User: How does a small helical binder cover exposed leucines while also satisfying the backbone groups and charged side chains of a neighbouring strand? That is the problem at this site on the histidine biosynthesis bifunctional protein HisIE from an Armatimonadota bacterium.

Target: MRRVPPQRGGHLETLLSTLKFNEQGLIPCVFQEAATGQVVTLAYMNREALKRTLETGKVHVYRRSHGRVMMKGETSGNTQEVREIRADCENNSLLILIEMAGPGCHTGAHHCYMSTYDQALDAFAPRELRPFGGG

Starting minibinder: GELTFEERFDRLFALGEEAAPEIRSREEADALFDRLAAEQFPERSRAGRALPSIIREGFVRAVEEARRQ

Backbone model:
């Protein structure tokens, strides 16, 4: 059997191929504010979203409800700048360290994890939470 | 901008592979990455914005693979 040598060029695609996108072509991404350590939200990227994120330095995600890649903050103007991207130990998910100019959640909150269990309501309900990471 | 992002990305990696025979340690590979990344992405360098470390790790791997030839 004749071996075909690798084509040079396409280094970005080679890098992306080290990641394990799921059967829908998506990889889950945890977003964390770089300055505080606060986990902001979880969203998904396909290969296009990750490429756009690397190219622009601004977070792009795949919105399953919209069926397309969208820049975070594209309508509000509250874009998110990428400081760092890390993969987990099996390349199944990304941790993305960001800088934010405004709220990190579509609700207007700084982050999306504002609810904790409230025994009186027997439900998860919003509460003031201590900032993480010494901010 | 005369080169696209992907062209600059490929240039960064190609230059790293070309220099690989002279690279003896992870520290030298990291220093090479810092210099070449600043040259290929000067707007990011002026803004104080490092490329994400996933790109650095890919670069170091490419240098290591080129050394094994």
């Amino acid at each position: 059997m004749r071996r075909v040598p690798p084509q040079r060029g396409g280094h970005l695609e080679t890098l992306l191929s080290t990641l394990k996108f799921n059967e829908q072509g998506l990889i889950p991404c945890v977003f964390q504010e770089a300055a505080t350590g606060q986990v902001v939200t979880l969203a998904y990227m396909n290969r296009e979203a990750l490429k756009r994120t690397l190219e622009t330095g601004k977070v792009h995600v795949y919105r399953r409800s919209h069926g397309r890649v969208m820049m975070k903050g594209e309508t509000s103007g509250n874009t998110q700048e990428v400081r760092e991207i890390r993969a987990d130990c099996e390349n199944n998910s990304l941790l993305i360290l960001i800088e934010m100019a405004g709220p990190g959640c579509h609700t207007g909150a700084h982050h999306c994890y504002m609810s904790t269990y409230d025994q009186a309501l027997d439900a998860f309900a919003p509460r003031e939470l201590r900032p993480f990471g010494g901010g | 901008g005369e080169l696209t992002f992907e062209e600059r990305f490929d240039r960064l990696f190609a230059l790293g592979e070309e220099a690989a025979p002279e690279i003896r340690s992870r520290e030298e590979a990291d220093a090479l990455f810092d210099r070449l990344a600043a040259e290929q992405f000067p707007e990011r360098s002026r803004a104080g914005r490092a490329l994400p470390s996933i790109i650095r790790e890919g670069f170091v791997r490419a240098v290591e693979e080129a050394r094994r030839q």

Expert: The structures and outcomes here are all computed, with no affinity measurement behind them. Initially, the binder's first helix lays Phe5, Phe9 and Phe13 across a target patch that includes His11, Leu12, Leu15 and Leu54. Binder Pro52, Ser53 and Ile54, where a loop enters the fourth helix, meet the target strand at Glu84 and Ile85. Each round is compared with the best design so far.

User: What does p.Phe9Val + p.Glu17Ile do?

Expert: It comes out far behind in the prediction. Phe9 rests against target His11, Leu12 and Leu15, whereas the smaller valine only grazes His11 and Leu12. Isoleucine cannot keep Glu17's salt bridge to target Arg8, and some strand contacts disappear too.

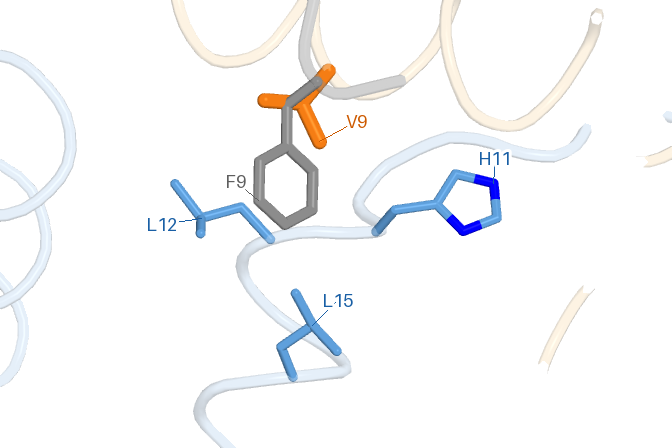
The p.Phe9Val mutation, old side chain gray and new orange, with target His11, Leu12 and Leu15 in blue. Dashes in these pictures mark polar contacts in a single prediction; the text goes by what most predictions agree on, which may be fewer bonds.

User: And p.Phe5Glu + p.Phe13Tyr?

Expert: The prediction puts it far behind, with no reliable placement. Phe5 covers target Leu12, Leu54 and Glu55, so a carboxylate there plausibly suits neither the leucines nor the nearby acid.

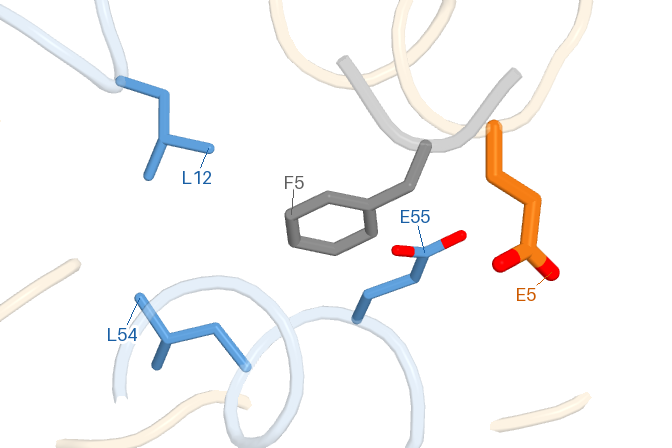
Overlay of p.Phe5Glu on the earlier pose, beside target Leu12, Leu54 and Glu55.

User: What about p.Phe9Tyr + p.Asp10Glu + p.Phe13Gln?

Expert: This also falls far behind, and its pose is uncertain. The original residues all touch target His11, with Asp10 hydrogen-bonding to its backbone. Added polarity and a longer acid may spoil that fit.

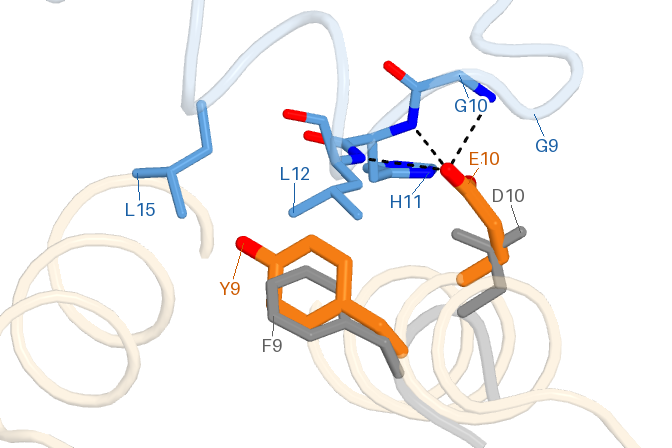
Binder p.Asp10Glu + p.Phe9Tyr near target Gly9, His11, Leu12 and Leu15.

User: How does p.Asp10His + p.Pro52Asp + p.Ile55Lys fare?

Expert: It lands far behind, without a trustworthy pose. Histidine replaces the acid that bonds to target His11, while charges arrive near target Ile85, Leu15 and Leu54. Any of these could be responsible.

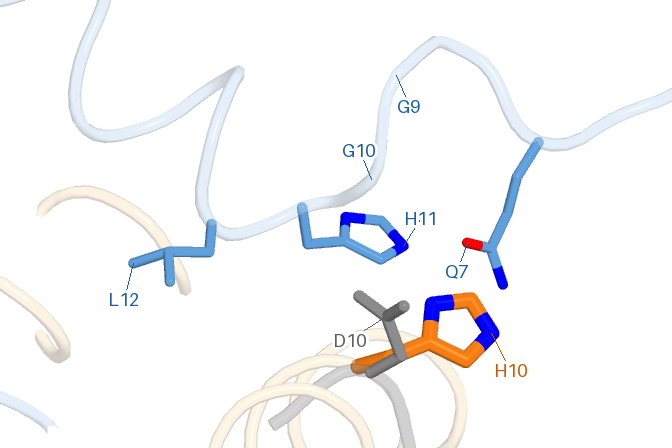
Binder p.Asp10His near target Gly9, Gly10 and His11.

User: What happens with p.Phe13Tyr + p.Glu17Asn?

Expert: The pair comes out behind in the prediction. Tyrosine keeps the ring contact with target His11, but asparagine gives up the Arg8 salt bridge and merely brushes target Arg3. The lost charge pairing seems the likelier cost.

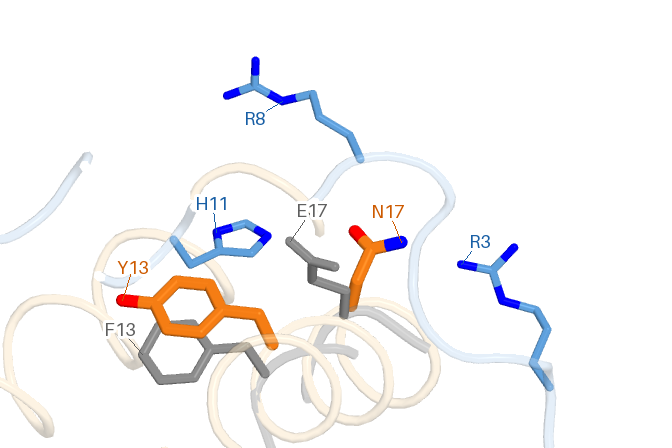
Binder p.Phe13Tyr + p.Glu17Asn with target Arg3, Arg8 and His11.

User: And p.Glu6Leu + p.Phe9Leu + p.Pro52Ala?

Expert: That comes out far behind, with no dependable pose. Replacing Glu6 removes a like charge near target Glu13, but any relief may be outweighed by smaller side chains against target Leu15 and Ile85.

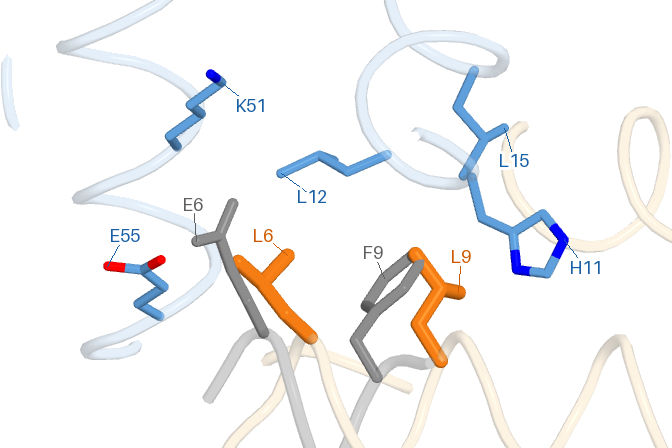
Binder p.Phe9Leu + p.Glu6Leu with target His11, Leu12 and Leu15.

User: What does p.Glu6Arg + p.Pro52Trp give?

Expert: A design far behind in the prediction, whose position is unresolved. Arginine could in principle complement target Glu13, but tryptophan may be too bulky where the loop's proline meets target Ile85.

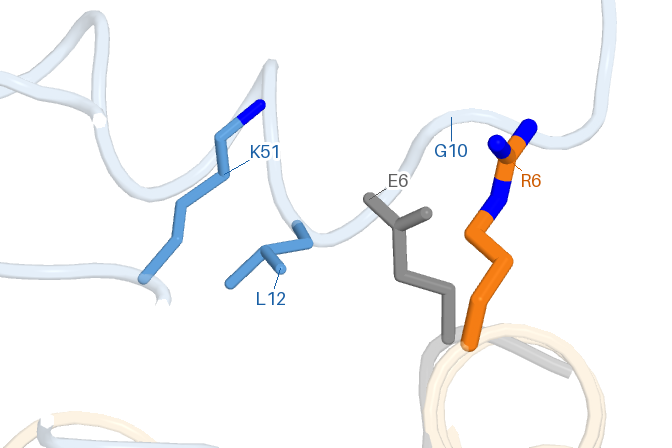
Overlay of p.Glu6Arg on the earlier pose, beside target Gly10, Leu12 and Lys51.

User: How about p.Phe9Val + p.Ser53Ala?

Expert: It ends up far behind. Valine again scarcely reaches target His11 and Leu12. Alanine lacks serine's hydroxyl, and the hydrogen bonds to target Glu84 and Ile85 vanish, along with the packing of binder Pro52 and Ile54 against Ile85.

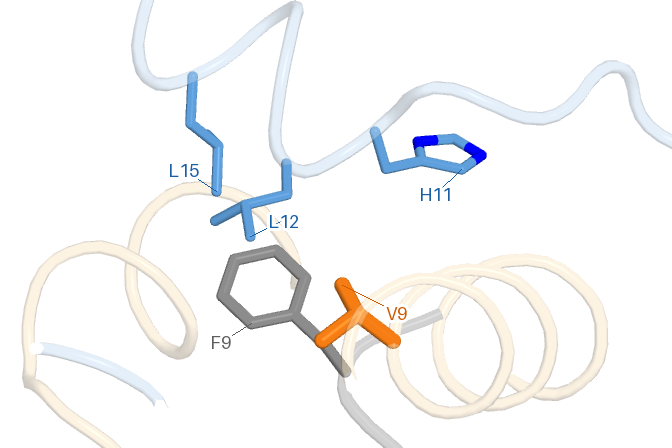
Binder p.Phe9Val facing target His11, Leu12 and Leu15.

User: And p.Phe5Glu + p.Ser53Trp?

Expert: The prediction leaves it far behind and offers no credible pose. A charge replaces the ring beside the target leucines, and a large ring replaces the strand-bonding serine, so both regions probably suffer.

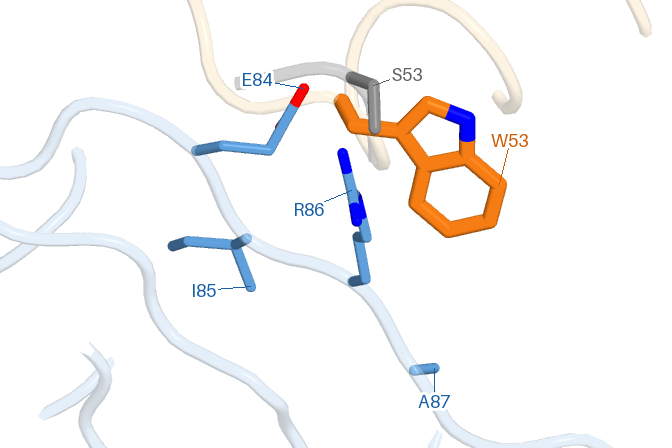
Overlay of p.Ser53Trp on the earlier pose, along target Glu84 to Ala87.

User: What follows from p.Phe5Leu + p.Phe9Ile + p.Pro52Arg?

Expert: This round comes out behind. Leu5 keeps Phe5's partners, but Ile9 holds only target Leu12, and Arg52 leaves target Ile85. The binder shifts: its Arg46 replaces Arg49 in pairing with target Glu81, and its Arg44 loses a hydrogen bond to the backbone of target Leu54.

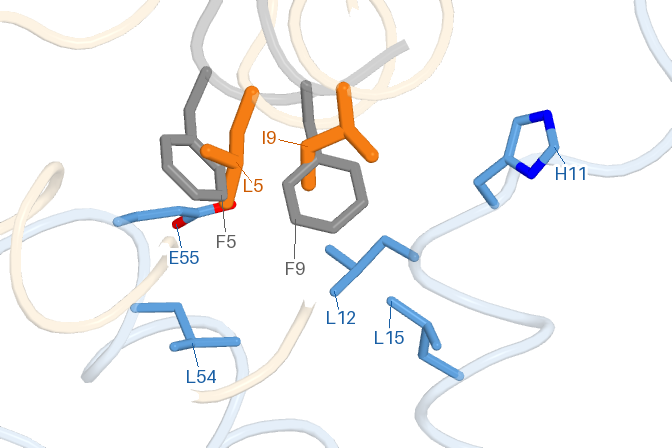
Binder p.Phe5Leu + p.Phe9Ile among target His11, Leu12, Leu15 and Leu54.

User: What about p.Glu17Gln + p.Pro52Arg?

Expert: It finishes far behind in the prediction. Neutral glutamine loses the salt bridge to target Arg8, and Arg52 again finds no lasting partner. The shifted binder gains contacts, including a salt bridge to target Glu99, which apparently cannot offset the losses.

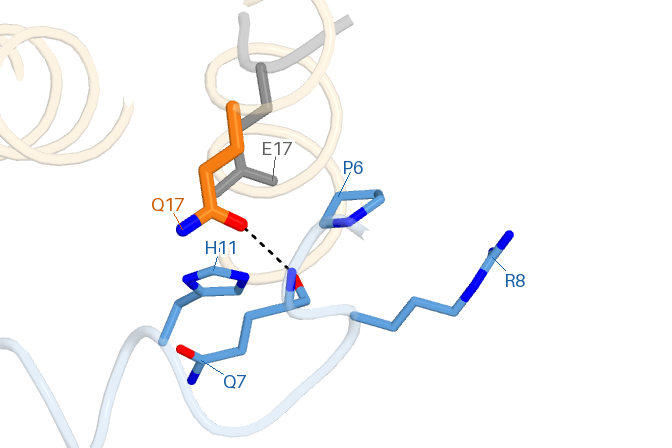
Binder p.Glu17Gln near target Gln7, Arg8 and His11.

User: And p.Phe13Leu + p.Arg44Ile?

Expert: Those mutations fall far behind, with the placement in doubt. Isoleucine's side chain cannot donate the hydrogen bond that runs from the third helix to target Leu54, and leucine offers target His11 no aromatic face.

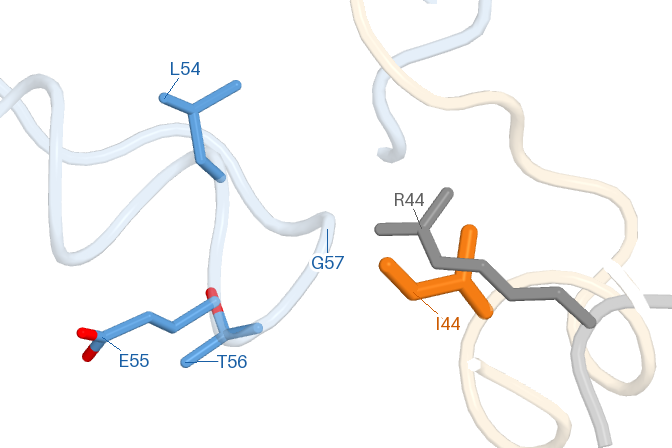
Binder p.Arg44Ile beside target Leu54 to Gly57.

User: How does p.Ala14Arg + p.Asp30Ser do?

Expert: It comes out ahead in the prediction and becomes the best design so far. Neither original residue has a steady target contact. Arg14 now grazes target Gln7 and His11, while Ser30, in the second helix, still has no partner. Binder Asp10 and Glu17 gain hydrogen bonds to His11, so the benefit may be indirect.

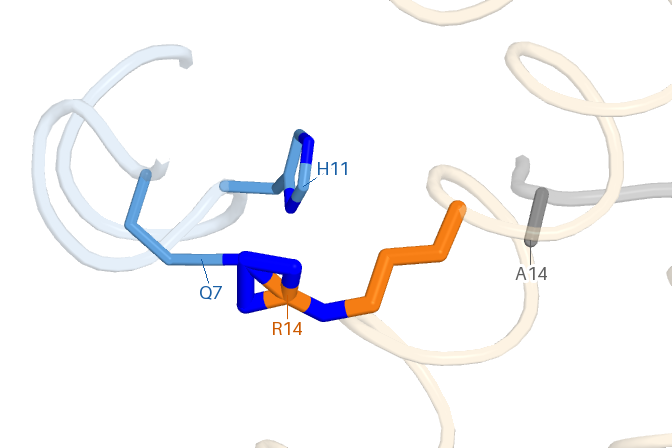
Binder p.Ala14Arg beside target Gln7 and His11.

User: On that background, what does p.Pro21Asp + p.Pro52Leu do?

Expert: It drops far behind. Position 21 stays off the interface, while Leu52 loses proline's target contact and binder Ser53 loses its hydrogen bonds to target Glu84. Proline's rigid ring may position its neighbour in a way leucine cannot.

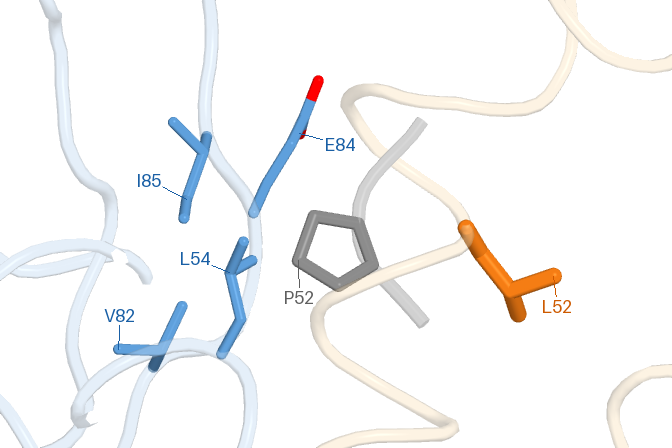
Binder p.Pro52Leu with target Leu54, Val82, Glu84 and Ile85.

User: And p.Phe5Leu + p.Ile54Thr + p.Gln69Val?

Expert: The prediction places it far behind, with no convincing pose. Threonine brings a hydroxyl to nonpolar target Ile85, and Leu5 offers less surface to target Leu54. Either seems a likelier cause than the binder's terminal residue, which has no steady contact to lose.

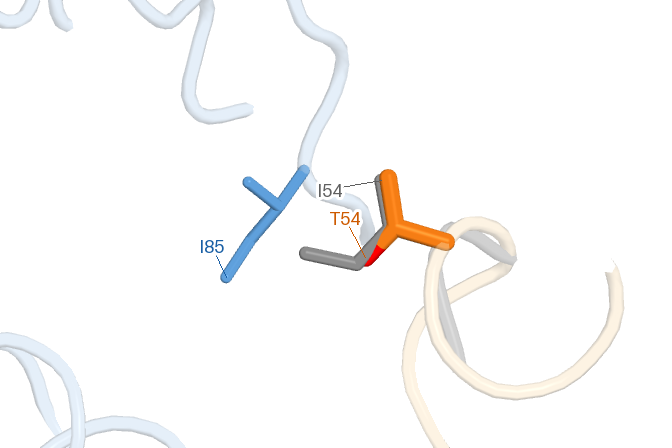
Overlay of p.Ile54Thr on the earlier pose, beside target Ile85.

User: What about p.Asp34Ala + p.Ile54Leu?

Expert: This pair comes out ahead, and both mutations are kept. Binder Leu54 still packs against target Ile85 and adds a hydrogen bond between their backbones, perhaps because branching farther from the main chain allows a closer approach. Binder Arg44 also bonds to the backbone of target Glu55. Position 34 makes no steady contact, though it may still contribute.

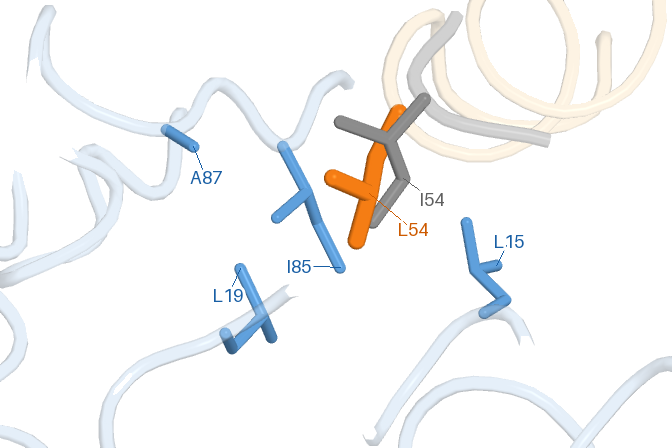
Binder p.Ile54Leu among target Leu15, Leu19, Ile85 and Ala87.

User: How does p.Ile55Val + p.Val60Ile + p.Ala62Ser compare?

Expert: It moves ahead in the prediction, so these fourth-helix mutations carry forward. Val55 touches target Leu54 more lightly than isoleucine, and binder Pro52 now packs there. Binder Ser53 loses its bond to target Ile85, and positions 60 and 62 remain off the interface. The contacts do not clearly explain the gain.

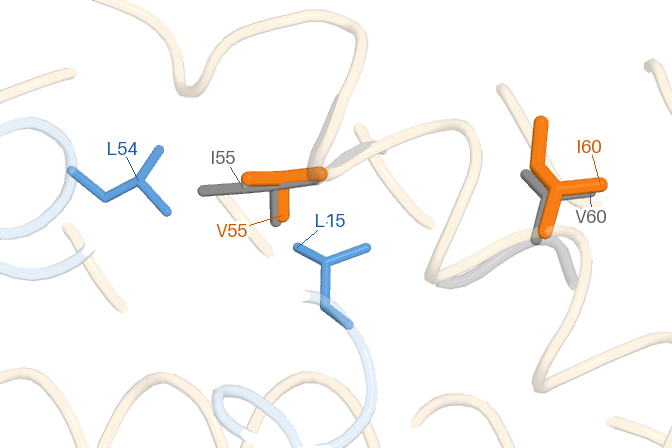
Binder p.Ile55Val + p.Val60Ile with target Leu15 and Leu54.

User: And p.Phe5Tyr + p.Leu54Trp?

Expert: It comes out far behind the best design so far. Tyr5 keeps its predecessor's partners, and Trp54 retains target Ile85 while reaching Leu15, Leu16, Leu19 and Leu50. However, binder Arg44 loses target Glu55, and Pro52 loses target Glu84. Crowding is possible, but the contacts hardly account for so large a setback.

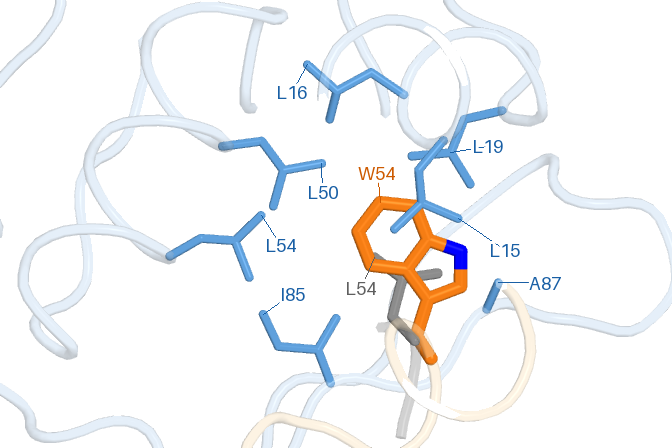
Binder p.Leu54Trp among target Leu15, Leu16, Leu19, Leu50 and Ile85.

User: What does p.Asp10Pro + p.Phe13Lys + p.Leu54Val do?

Expert: It falls far behind in the prediction and has no reliable pose. Proline removes the acid that bonds to target His11 and may distort the helix. Lysine replaces the ring on that histidine, and valine offers less reach toward target Ile85.

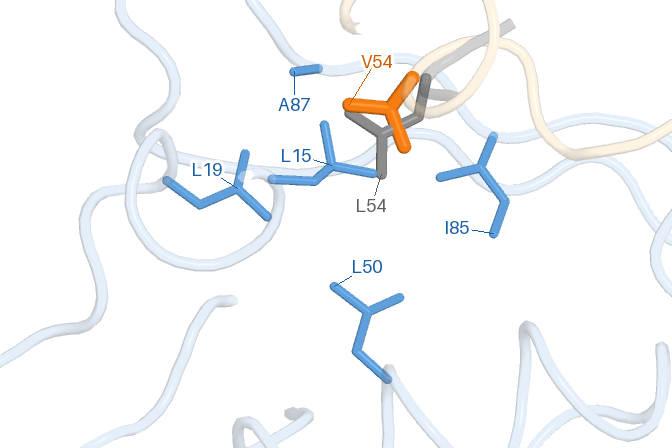
Overlay of p.Leu54Val on the earlier pose, near target Leu15, Leu19 and Ile85.

User: Which design is best overall?

Expert: The one carrying p.Ala14Arg + p.Asp30Ser + p.Asp34Ala + p.Ile54Leu + p.Ile55Val + p.Val60Ile + p.Ala62Ser. It comes out far ahead of the start, with a confidently predicted interface.

Its sequence: GELTFEERFDRLFRLGEEAAPEIRSREEASALFARLAAEQFPERSRAGRALPSLVREGFIRSVEEARRQ

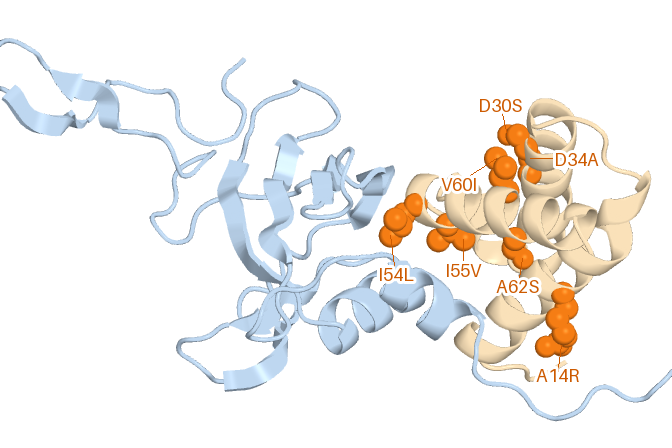
The whole final complex, target pale blue and binder pale orange, with side chains changed from the start as orange spheres.

User: What does this target want from a binder?

Expert: The predictions favor aromatic rings at binder positions 5, 9 and 13, over the target leucines and His11, with Asp10 and Glu17 hydrogen-bonding to that histidine. Along target Glu84 and Ile85, they favor rigid Pro52, small polar Ser53 and a medium aliphatic residue, preferably leucine, at 54. Binder Arg44 supplies hydrogen bonds to the target backbone at Leu54 and Glu55, and Arg49 pairs with target Glu81.

They disfavor designs that shrink Phe9, put an acid at position 5, replace Asp10, Pro52 or Ser53, or make position 54 smaller or much bulkier. Every round combines mutations, so these preferences are inferences. The designs that advance keep the central contacts, with modest aliphatic changes at the interface or substitutions outside its core.